Student: What is the target, and where does the antibody sit on it?

Tutor: It is a peptidoglycan binding-like domain-containing protein from Hyphomicrobiaceae, possibly just one domain of it. The site spans loops near the N-terminus, several helices and the C-terminal end.

Student: Here are the sequences, numbered sequentially along each chain rather than by an antibody scheme.

Target: MPCRPGSGPVEVCDGPPIRSNLRRGDNNDQVKTLQCTLKTYYGADLEVDGDFGRGTQAAVRAFQKKNGLSADGVVGNKTLEALL

Starting antibody: VH: EVKLVESGGGLVAPGGSLKLSCAASGFTYRPLRMSWVRQTPEKRLEWVAYINIIIALIYYPDTVKGRFTISRDNAKNTLYLQMSSLKSEDTAIYYCIRYTPEPKYWGQGTTLTVSS VL: DVLMTQTPLSLPVSLGDQASISCRSSQTLVFNEVNTRLEWYLQKPGQSPKLLIYRASNRASGVPDRFSGSGSGTDFTLKISRVEAEDLGVYYCFQFSQLPFTFGGGTKLEIK

The two are predicted to dock like this:
């Protein structure tokens, strides 16, 4: 029998992979993947709601600064490379 | 608390196939980046497979491309390496690696020997 | 591919000596000026490799301060200020700046 999945505060990022540019104004399941990744694995204070709003943009800019990227708040190819 | 346990190694004839498994426990969240690394009898470390599910990337070096396949089963929290067309130079200890931002976690290894 | 060249291949020492190990990459490992994707590992006999240094110069948790990493770009150095018996084993550098990820050939630290 497999162990029961963690039931407490464990976050599971189940959304589809990020395959396209994501930016302020986008509302989709790839944004959920981005938000969950930044929240769970990089410590961002985000809701995982699929709505790329001001909070998500700020979190992306902070991630970009930490990785030496231009902090434009747009998840493009260079930001995806930082997720490698 | 974090534990990675590889299994499935053994003795295989050249041209044969074998599937390795890596069972994980003790993680507080699901790792999204995982690898297989092997250590040859000469103690050389070689990275042989990578999966990154954040960006849908699977990558193999040329030495194993077309012969090795990395995959996973989320329900079993298990990483796999399917190996085919095995050669003597594939003889090694195989380690699974699961990434969190830091630290990286390594299993104890499972040994593959390819010999006639 | 990024070639990682370690020197020396074998480093015999007496306990208490300083040890210095070099790792050179065929391409820069600095990701965007702020994140050097270079790690050092120690493998003791019968064990899996263990992380010592990340981002070229940061000690992993529990690693004694006699270990230090330095360098940037293509030239990196691991130093042990006073070698102790538990430091013996094989040291590897590792880059993950570019796929495929690659290791150095290893440096065996041993008692002369």
């Amino acid at each position: 029998m497999p162990c029961r999945p963690g039931s407490g505060p464990v976050e599971v990022c189940d959304g589809p992979p990020i395959r396209s540019n994501l930016r302020r104004g986008d509302n989709n399941d790839q944004v959920k993947t981005l938000q969950c990744t930044l929240k769970t694995y990089y410590g961002a204070d985000l809701e995982v709601d699929g709505d790329f709003g001001r909070g998500t943009q700020a979190a992306v800019r902070a991630f970009q600064k930490k990785n030496g990227l231009s902090a434009d708040g747009v998840v493009g190819n260079k930001t995806l490379e930082a997720l490698l | 608390e974090v534990k990675l346990v590889e299994s499935g190694g053994g003795l295989v004839a050249p041209g044969g196939s074998l599937k390795l498994s890596c069972a994980a426990s003790g993680f507080t969240y699901r790792p999204l980046r995982m690898s297989w690394v092997r250590q040859t009898p000469e103690k050389r470390l070689e990275w042989v497979a990578y999966i990154n599910i954040i960006i849908a990337l699977i990558y193999y070096p040329d030495t194993v491309k077309g012969r090795f396949t990395i995959s996973r089963d989320n329900a079993k929290n298990t990483l796999y390496l399917q190996m085919s067309s095995l050669k003597s130079e594939d003889t090694a200890i195989y380690y699974c690696i699961r990434y969190t931002p830091e630290p990286k976690y390594w299993g104890q290894g499972t040994t593959l020997t390819v010999s006639s | 591919d990024v070639l990682m060249t370690q020197t020396p291949l074998s480093l015999p020492v007496s306990l208490g000596d300083q040890a210095s190990i070099s790792c050179r990459s065929s391409q820069t490992l600095v990701f965007n000026e702020v994140n050097t994707r270079l790690e050092w590992y120690l493998q003791k006999p019968g064990q899996s490799p263990k992380l010592l240094i990340y981002r070229a110069s940061n000690r992993a948790s529990g690693v004694p301060d006699r270990f230090s990493g330095s360098g940037s770009g293509t030239d990196f150095t691991l130093k042990i200020s006073r070698v102790e018996a538990e430091d013996l084993g094989v040291y590897y550098c590792f880059q993950f700046s570019q796929l495929p990820f690659t290791f150095g050939g290893g440096t065996k630290l041993e008692i002369k």

How is each mutant judged?

Tutor: Structures and outcomes alike are computed, with each effect scored from a predicted interface and nothing measured in a lab.

Student: What does heavy-chain Y29->F / I54->L with light-chain F31->L do?

Tutor: It is inferior to the start by the score. Heavy-chain F29 settles against target T40 and Y41, and L54 keeps its backbone hydrogen bond to target I18. But light-chain L31 loses the ring's packing on target N67 and A82, and heavy-chain R33 loses its bond to target Y42. Those losses may outweigh the gains.

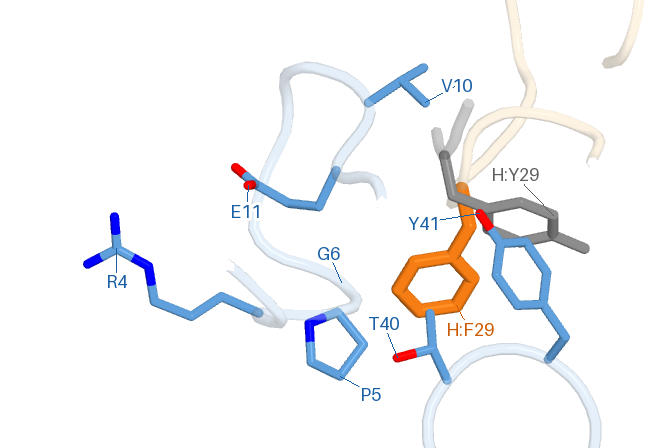
Heavy-chain Y29->F near target V10, E11, T40 and Y41, with the old side chain gray, the new one orange and target residues blue. The close-ups each come from a single predicted structure, whose polar contacts are dashed; the text follows the consensus of the predictions, so the two can differ.

Student: And heavy-chain Y29->F with light-chain N32->S?

Tutor: Predicted affinity is about unchanged, so the start stays. Light-chain S32 adds a hydrogen bond to the backbone of target N67, while heavy-chain F29 makes no lasting contact here.

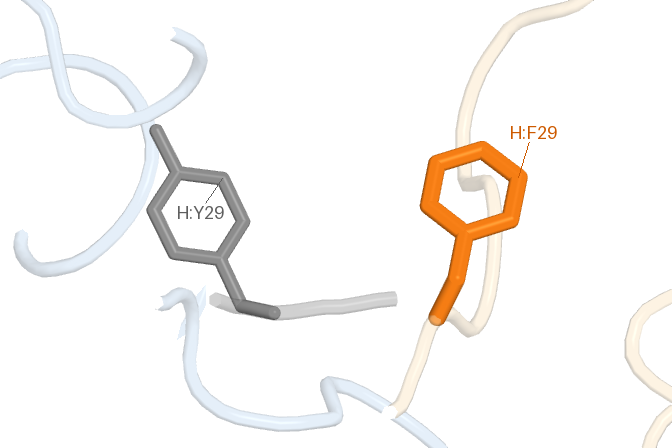
Heavy-chain Y29->F, with the old binder laid onto the new pose and no target residue close enough to draw.

Student: What about heavy-chain R30->Y with light-chain F31->L / N32->S?

Tutor: This is computed to be unfavorable. In CDR-H1, position 30 trades a salt bridge with target D14 and a bond to C13 for packing on V10 and backbone pairing with E11. Both light-chain positions lose hold of the target, a plausible source of the decline.

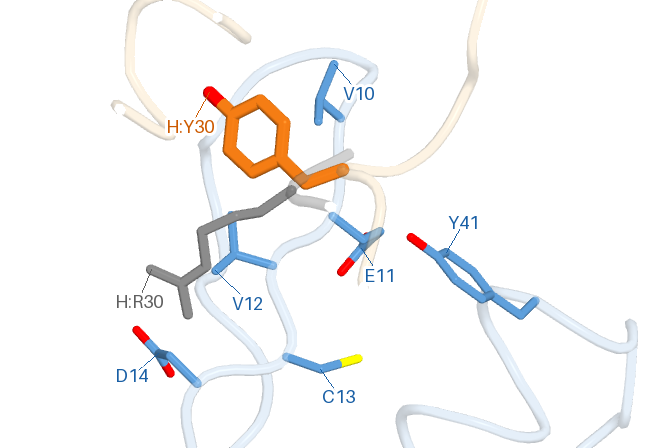
Heavy-chain R30->Y beside target V10 to D14 and Y41.

Student: Heavy-chain I58->K / K104->Y?

Tutor: Predicted affinity is lower. Neither position steadily touches the target before or after, so direct contacts don't explain it. Heavy-chain R33 does lose its bonds to target Y42 and L83, suggesting an indirect effect.

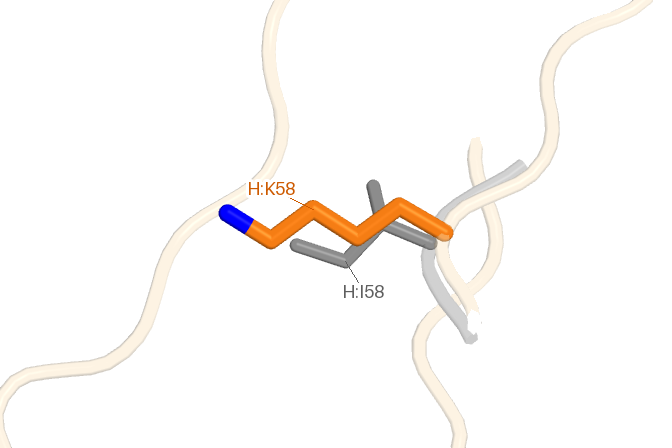
Heavy-chain I58->K, with no target residue near enough to draw.

Student: How does heavy-chain I54->M with light-chain N32->F / F101->E fare?

Tutor: It is far inferior by the score, and no reliable complex is predicted. Heavy-chain I54 rested on target T37, and light-chain N32 and F101 on target G68 and L84. A charge beside that leucine could be costly, though the replacements can't be separated.

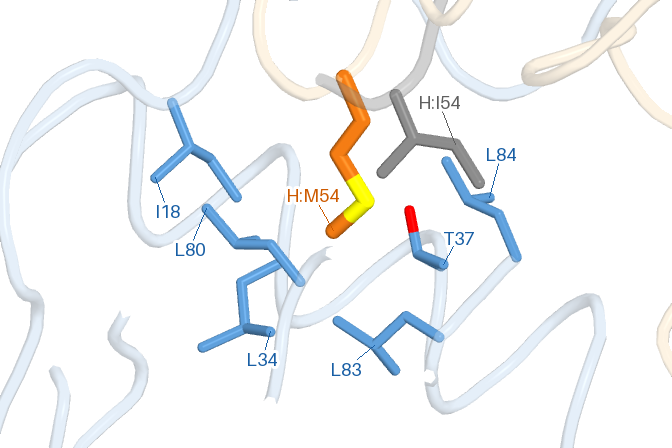
Heavy-chain I54->M among target I18, T37, L80 and L83.

Student: And heavy-chain L32->E / I54->L / I55->V?

Tutor: Predicted affinity is much lower, with the binding mode uncertain. Heavy-chain L32 lay against target C13 and Y41, and I55 against target L80 and L83. Charging one hydrophobic contact and shortening another probably undermines the packing.

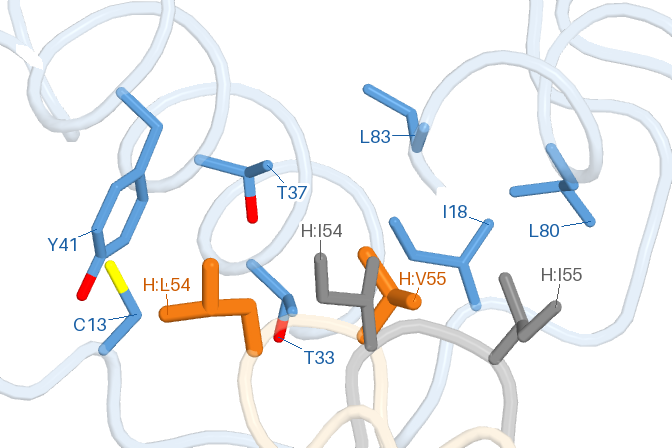
Heavy-chain I54->L / I55->V near target I18, T37, L80 and L83.

Student: What happens with heavy-chain R30->I / A56->G?

Tutor: The pair is computed to be strongly favorable and becomes the best design so far. Heavy-chain I30 gives up the salt bridge to target D14 but packs on target V10 and V12. Both it and heavy-chain T28 now pair with the backbone of target E11, a strand-like arrangement that isoleucine suits. In CDR-H2, G56 exchanges packing on target P17 for a backbone bond to target R19, perhaps because glycine allows a closer approach. Either replacement, or both, could be responsible.

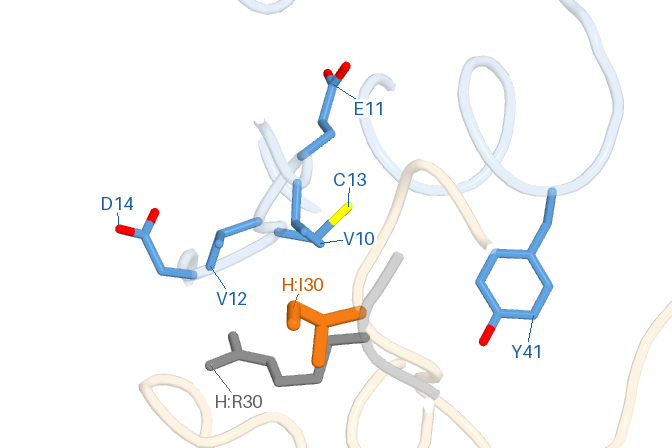
Heavy-chain R30->I alongside target V10, E11, V12 and D14.

Student: From there, heavy-chain T28->Y / I54->Q / G56->D?

Tutor: Predicted affinity falls sharply, and the antibody can't be placed with confidence. These positions made backbone bonds to target E11, I18 and R19, respectively. Glutamine is also a polar substitute for an isoleucine that lay against target T37 and L83, which may contribute.

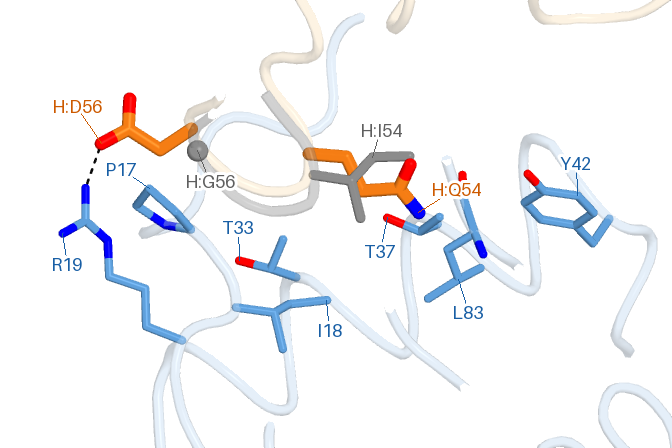
Heavy-chain I54->Q / G56->D near target I18, R19, T37 and L83.

Student: Heavy-chain R33->E / Y50->G?

Tutor: By the score it is far inferior, with no dependable pose. Heavy-chain R33 bonded to target Y42 and the L83 backbone, and Y50 covered target L84. Glutamate cannot donate hydrogen bonds as arginine does, and glycine removes the ring, so two anchors probably go together.

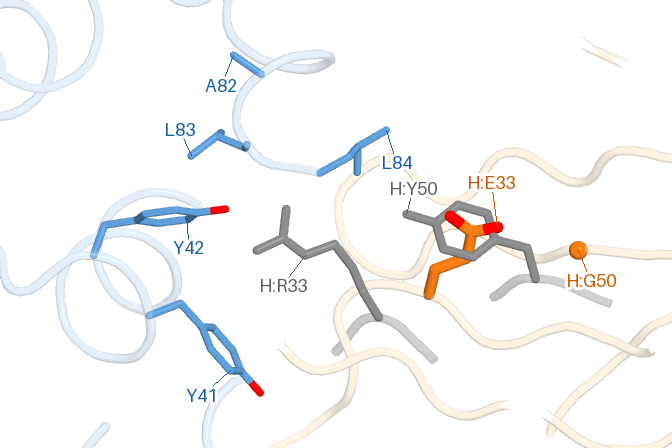
Heavy-chain R33->E / Y50->G facing target Y41, Y42, L83 and L84.

Student: What of heavy-chain Y29->F / I53->L with light-chain N32->S?

Tutor: This mutant is superior by the score, so all three replacements carry forward. The contacts hardly explain why. Heavy-chain F29 lies on target E11, T40 and Y41 as tyrosine did, and L53 only grazes target P17. Light-chain S32 keeps asparagine's contacts with target N67 and G68. The replacements at 29 and 32 were neutral together earlier, but on a different background, so heavy-chain L53 can't simply take the credit.

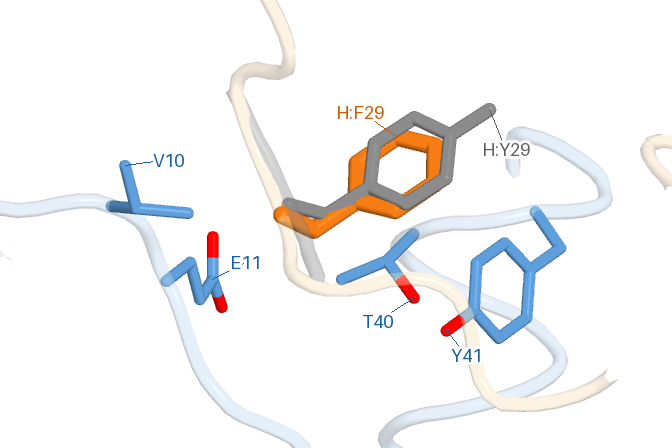
Heavy-chain Y29->F next to target V10, E11, T40 and Y41.

Student: And heavy-chain T28->D / G56->A?

Tutor: That is computed to be strongly unfavorable. Heavy-chain D28 loses the backbone pairing with target E11, possibly through repulsion between the acids. Heavy-chain A56 touches target P17 and R19 but no longer makes the backbone bond. Added packing apparently doesn't make up for the lost bonds.

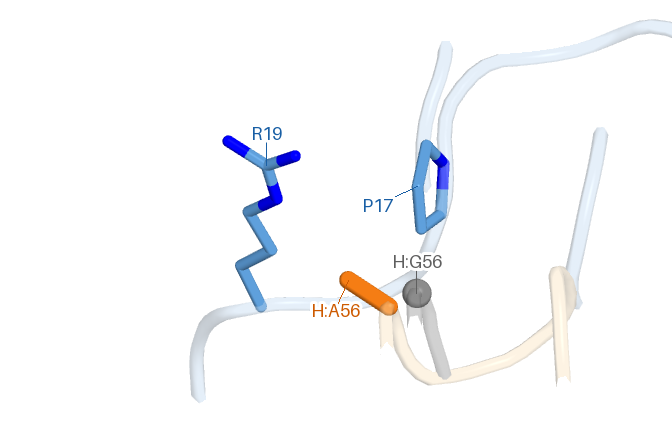
Heavy-chain G56->A by target P17 and R19.

Student: Heavy-chain T28->H / I30->M?

Tutor: The score is essentially level, and the best design so far stands. Both positions still pair with target E11. Heavy-chain H28 adds contact with target C3, while M30 stays on target V12 but loses a backbone bond to Y41. This stretch seems to accept different side chains when the pairing survives.

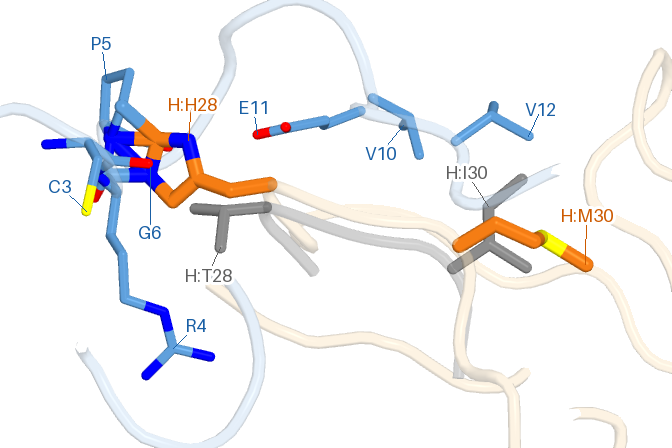
Heavy-chain T28->H / I30->M near target C3, V10, E11 and V12.

Student: How about heavy-chain L53->D / I55->R / G56->E?

Tutor: Predicted affinity is far lower, and no convincing complex emerges. Three charges enter CDR-H2, where I55 nestled against target L80 and L84 and G56 bonded to target R19. Burying charge on this largely hydrophobic surface is a likely penalty.

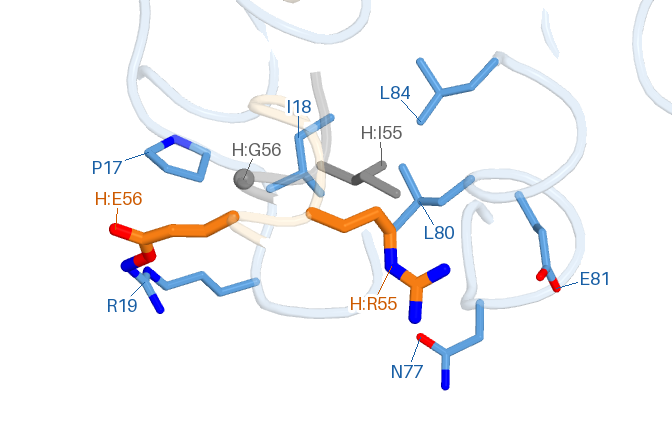
Heavy-chain I55->R / G56->E near target P17, R19, L80 and L84.

Student: Heavy-chain F29->R with light-chain R37->M?

Tutor: It comes out inferior by the score. Heavy-chain R29 touches target V12 but abandons the ring's place on target E11, T40 and Y41, and approaches the like-charged target R4. Light-chain M37 loses arginine's bond to the backbone of target E81. Either change could hurt.

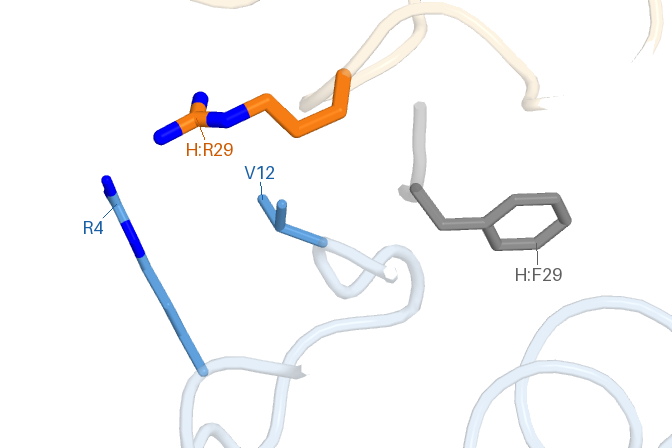
Heavy-chain F29->R near target R4 and V12, with the old binder laid onto the new pose.

Student: What does heavy-chain N52->V / G56->Y give?

Tutor: It is computed to be very unfavorable, leaving the pose unresolved. Valine's side chain cannot replace asparagine's hydrogen bond to the backbone of target L83, and tyrosine may crowd the spot where glycine met target R19.

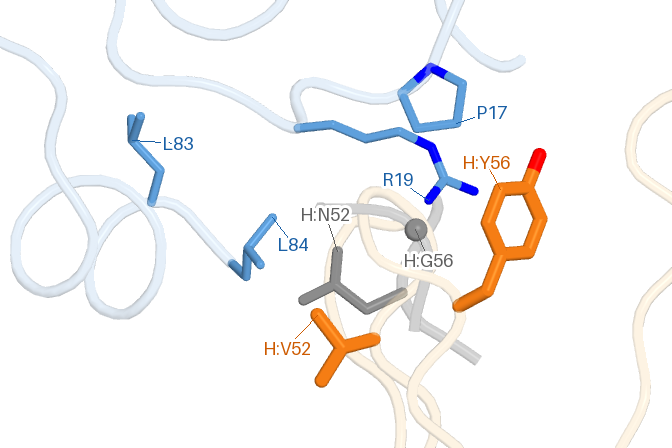
Heavy-chain N52->V / G56->Y near target P17, R19, L83 and L84.

Student: And heavy-chain F27->L / Y50->R with light-chain F31->P?

Tutor: Predicted affinity drops steeply, without a trustworthy pose. Heavy-chain F27 only brushed target V10, but Y50 covered target L84, and light-chain F31 spanned target L69, K78, E81 and A82. Losing those two rings is the likelier cause, and proline may also distort CDR-L1.

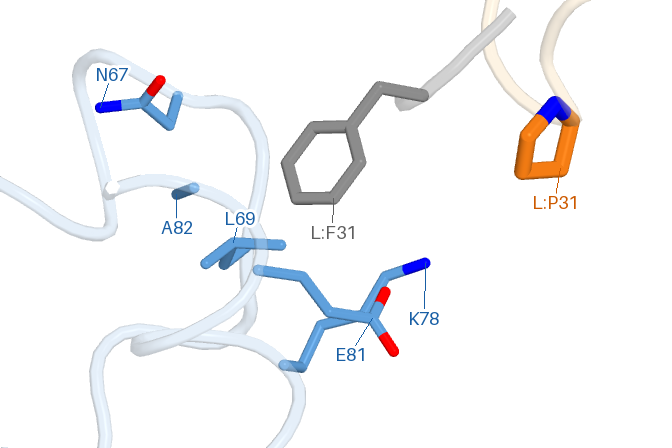
Light-chain F31->P near target N67, L69, K78, E81 and A82, with the mutant laid onto the earlier design's pose.

Student: Which design is best overall?

Tutor: The one carrying heavy-chain Y29->F / R30->I / I53->L / A56->G and light-chain N32->S. It is far superior to the start by the score, and its interface is predicted with confidence.

Final antibody: VH: EVKLVESGGGLVAPGGSLKLSCAASGFTFIPLRMSWVRQTPEKRLEWVAYINLIIGLIYYPDTVKGRFTISRDNAKNTLYLQMSSLKSEDTAIYYCIRYTPEPKYWGQGTTLTVSS VL: DVLMTQTPLSLPVSLGDQASISCRSSQTLVFSEVNTRLEWYLQKPGQSPKLLIYRASNRASGVPDRFSGSGSGTDFTLKISRVEAEDLGVYYCFQFSQLPFTFGGGTKLEIK

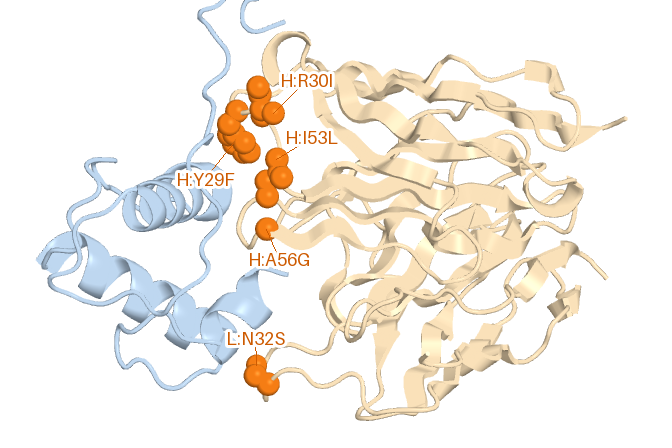
The whole final complex, with the target pale blue, the binder pale orange and side chains that differ from the start as orange spheres.

Student: So what does this target want from a binder?

Tutor: The predictions favor backbone pairing supported by hydrophobic packing, though every mutant combined replacements, so individual roles are inferred. Heavy-chain 28 and 30 pair with target E11, with threonine or histidine at 28 and isoleucine or methionine at 30. An aromatic at heavy-chain 29 and leucine at 32 cover target Y41. In CDR-H2, isoleucines at 54 and 55 meet target T37, L80, L83 and L84, and glycine at 56 bonds to target R19.

Around the target's C-terminus, they favor hydrogen-bond donors at heavy-chain R33 and N52 and light-chain R37, and rings at heavy-chain Y50 and light-chain F31 and F101. A small polar residue at light-chain 32 suits target N67 and G68. They disfavor charges at the hydrophobic contacts, an acid at heavy-chain 28, any side chain at heavy-chain 56, and removing those rings or donors.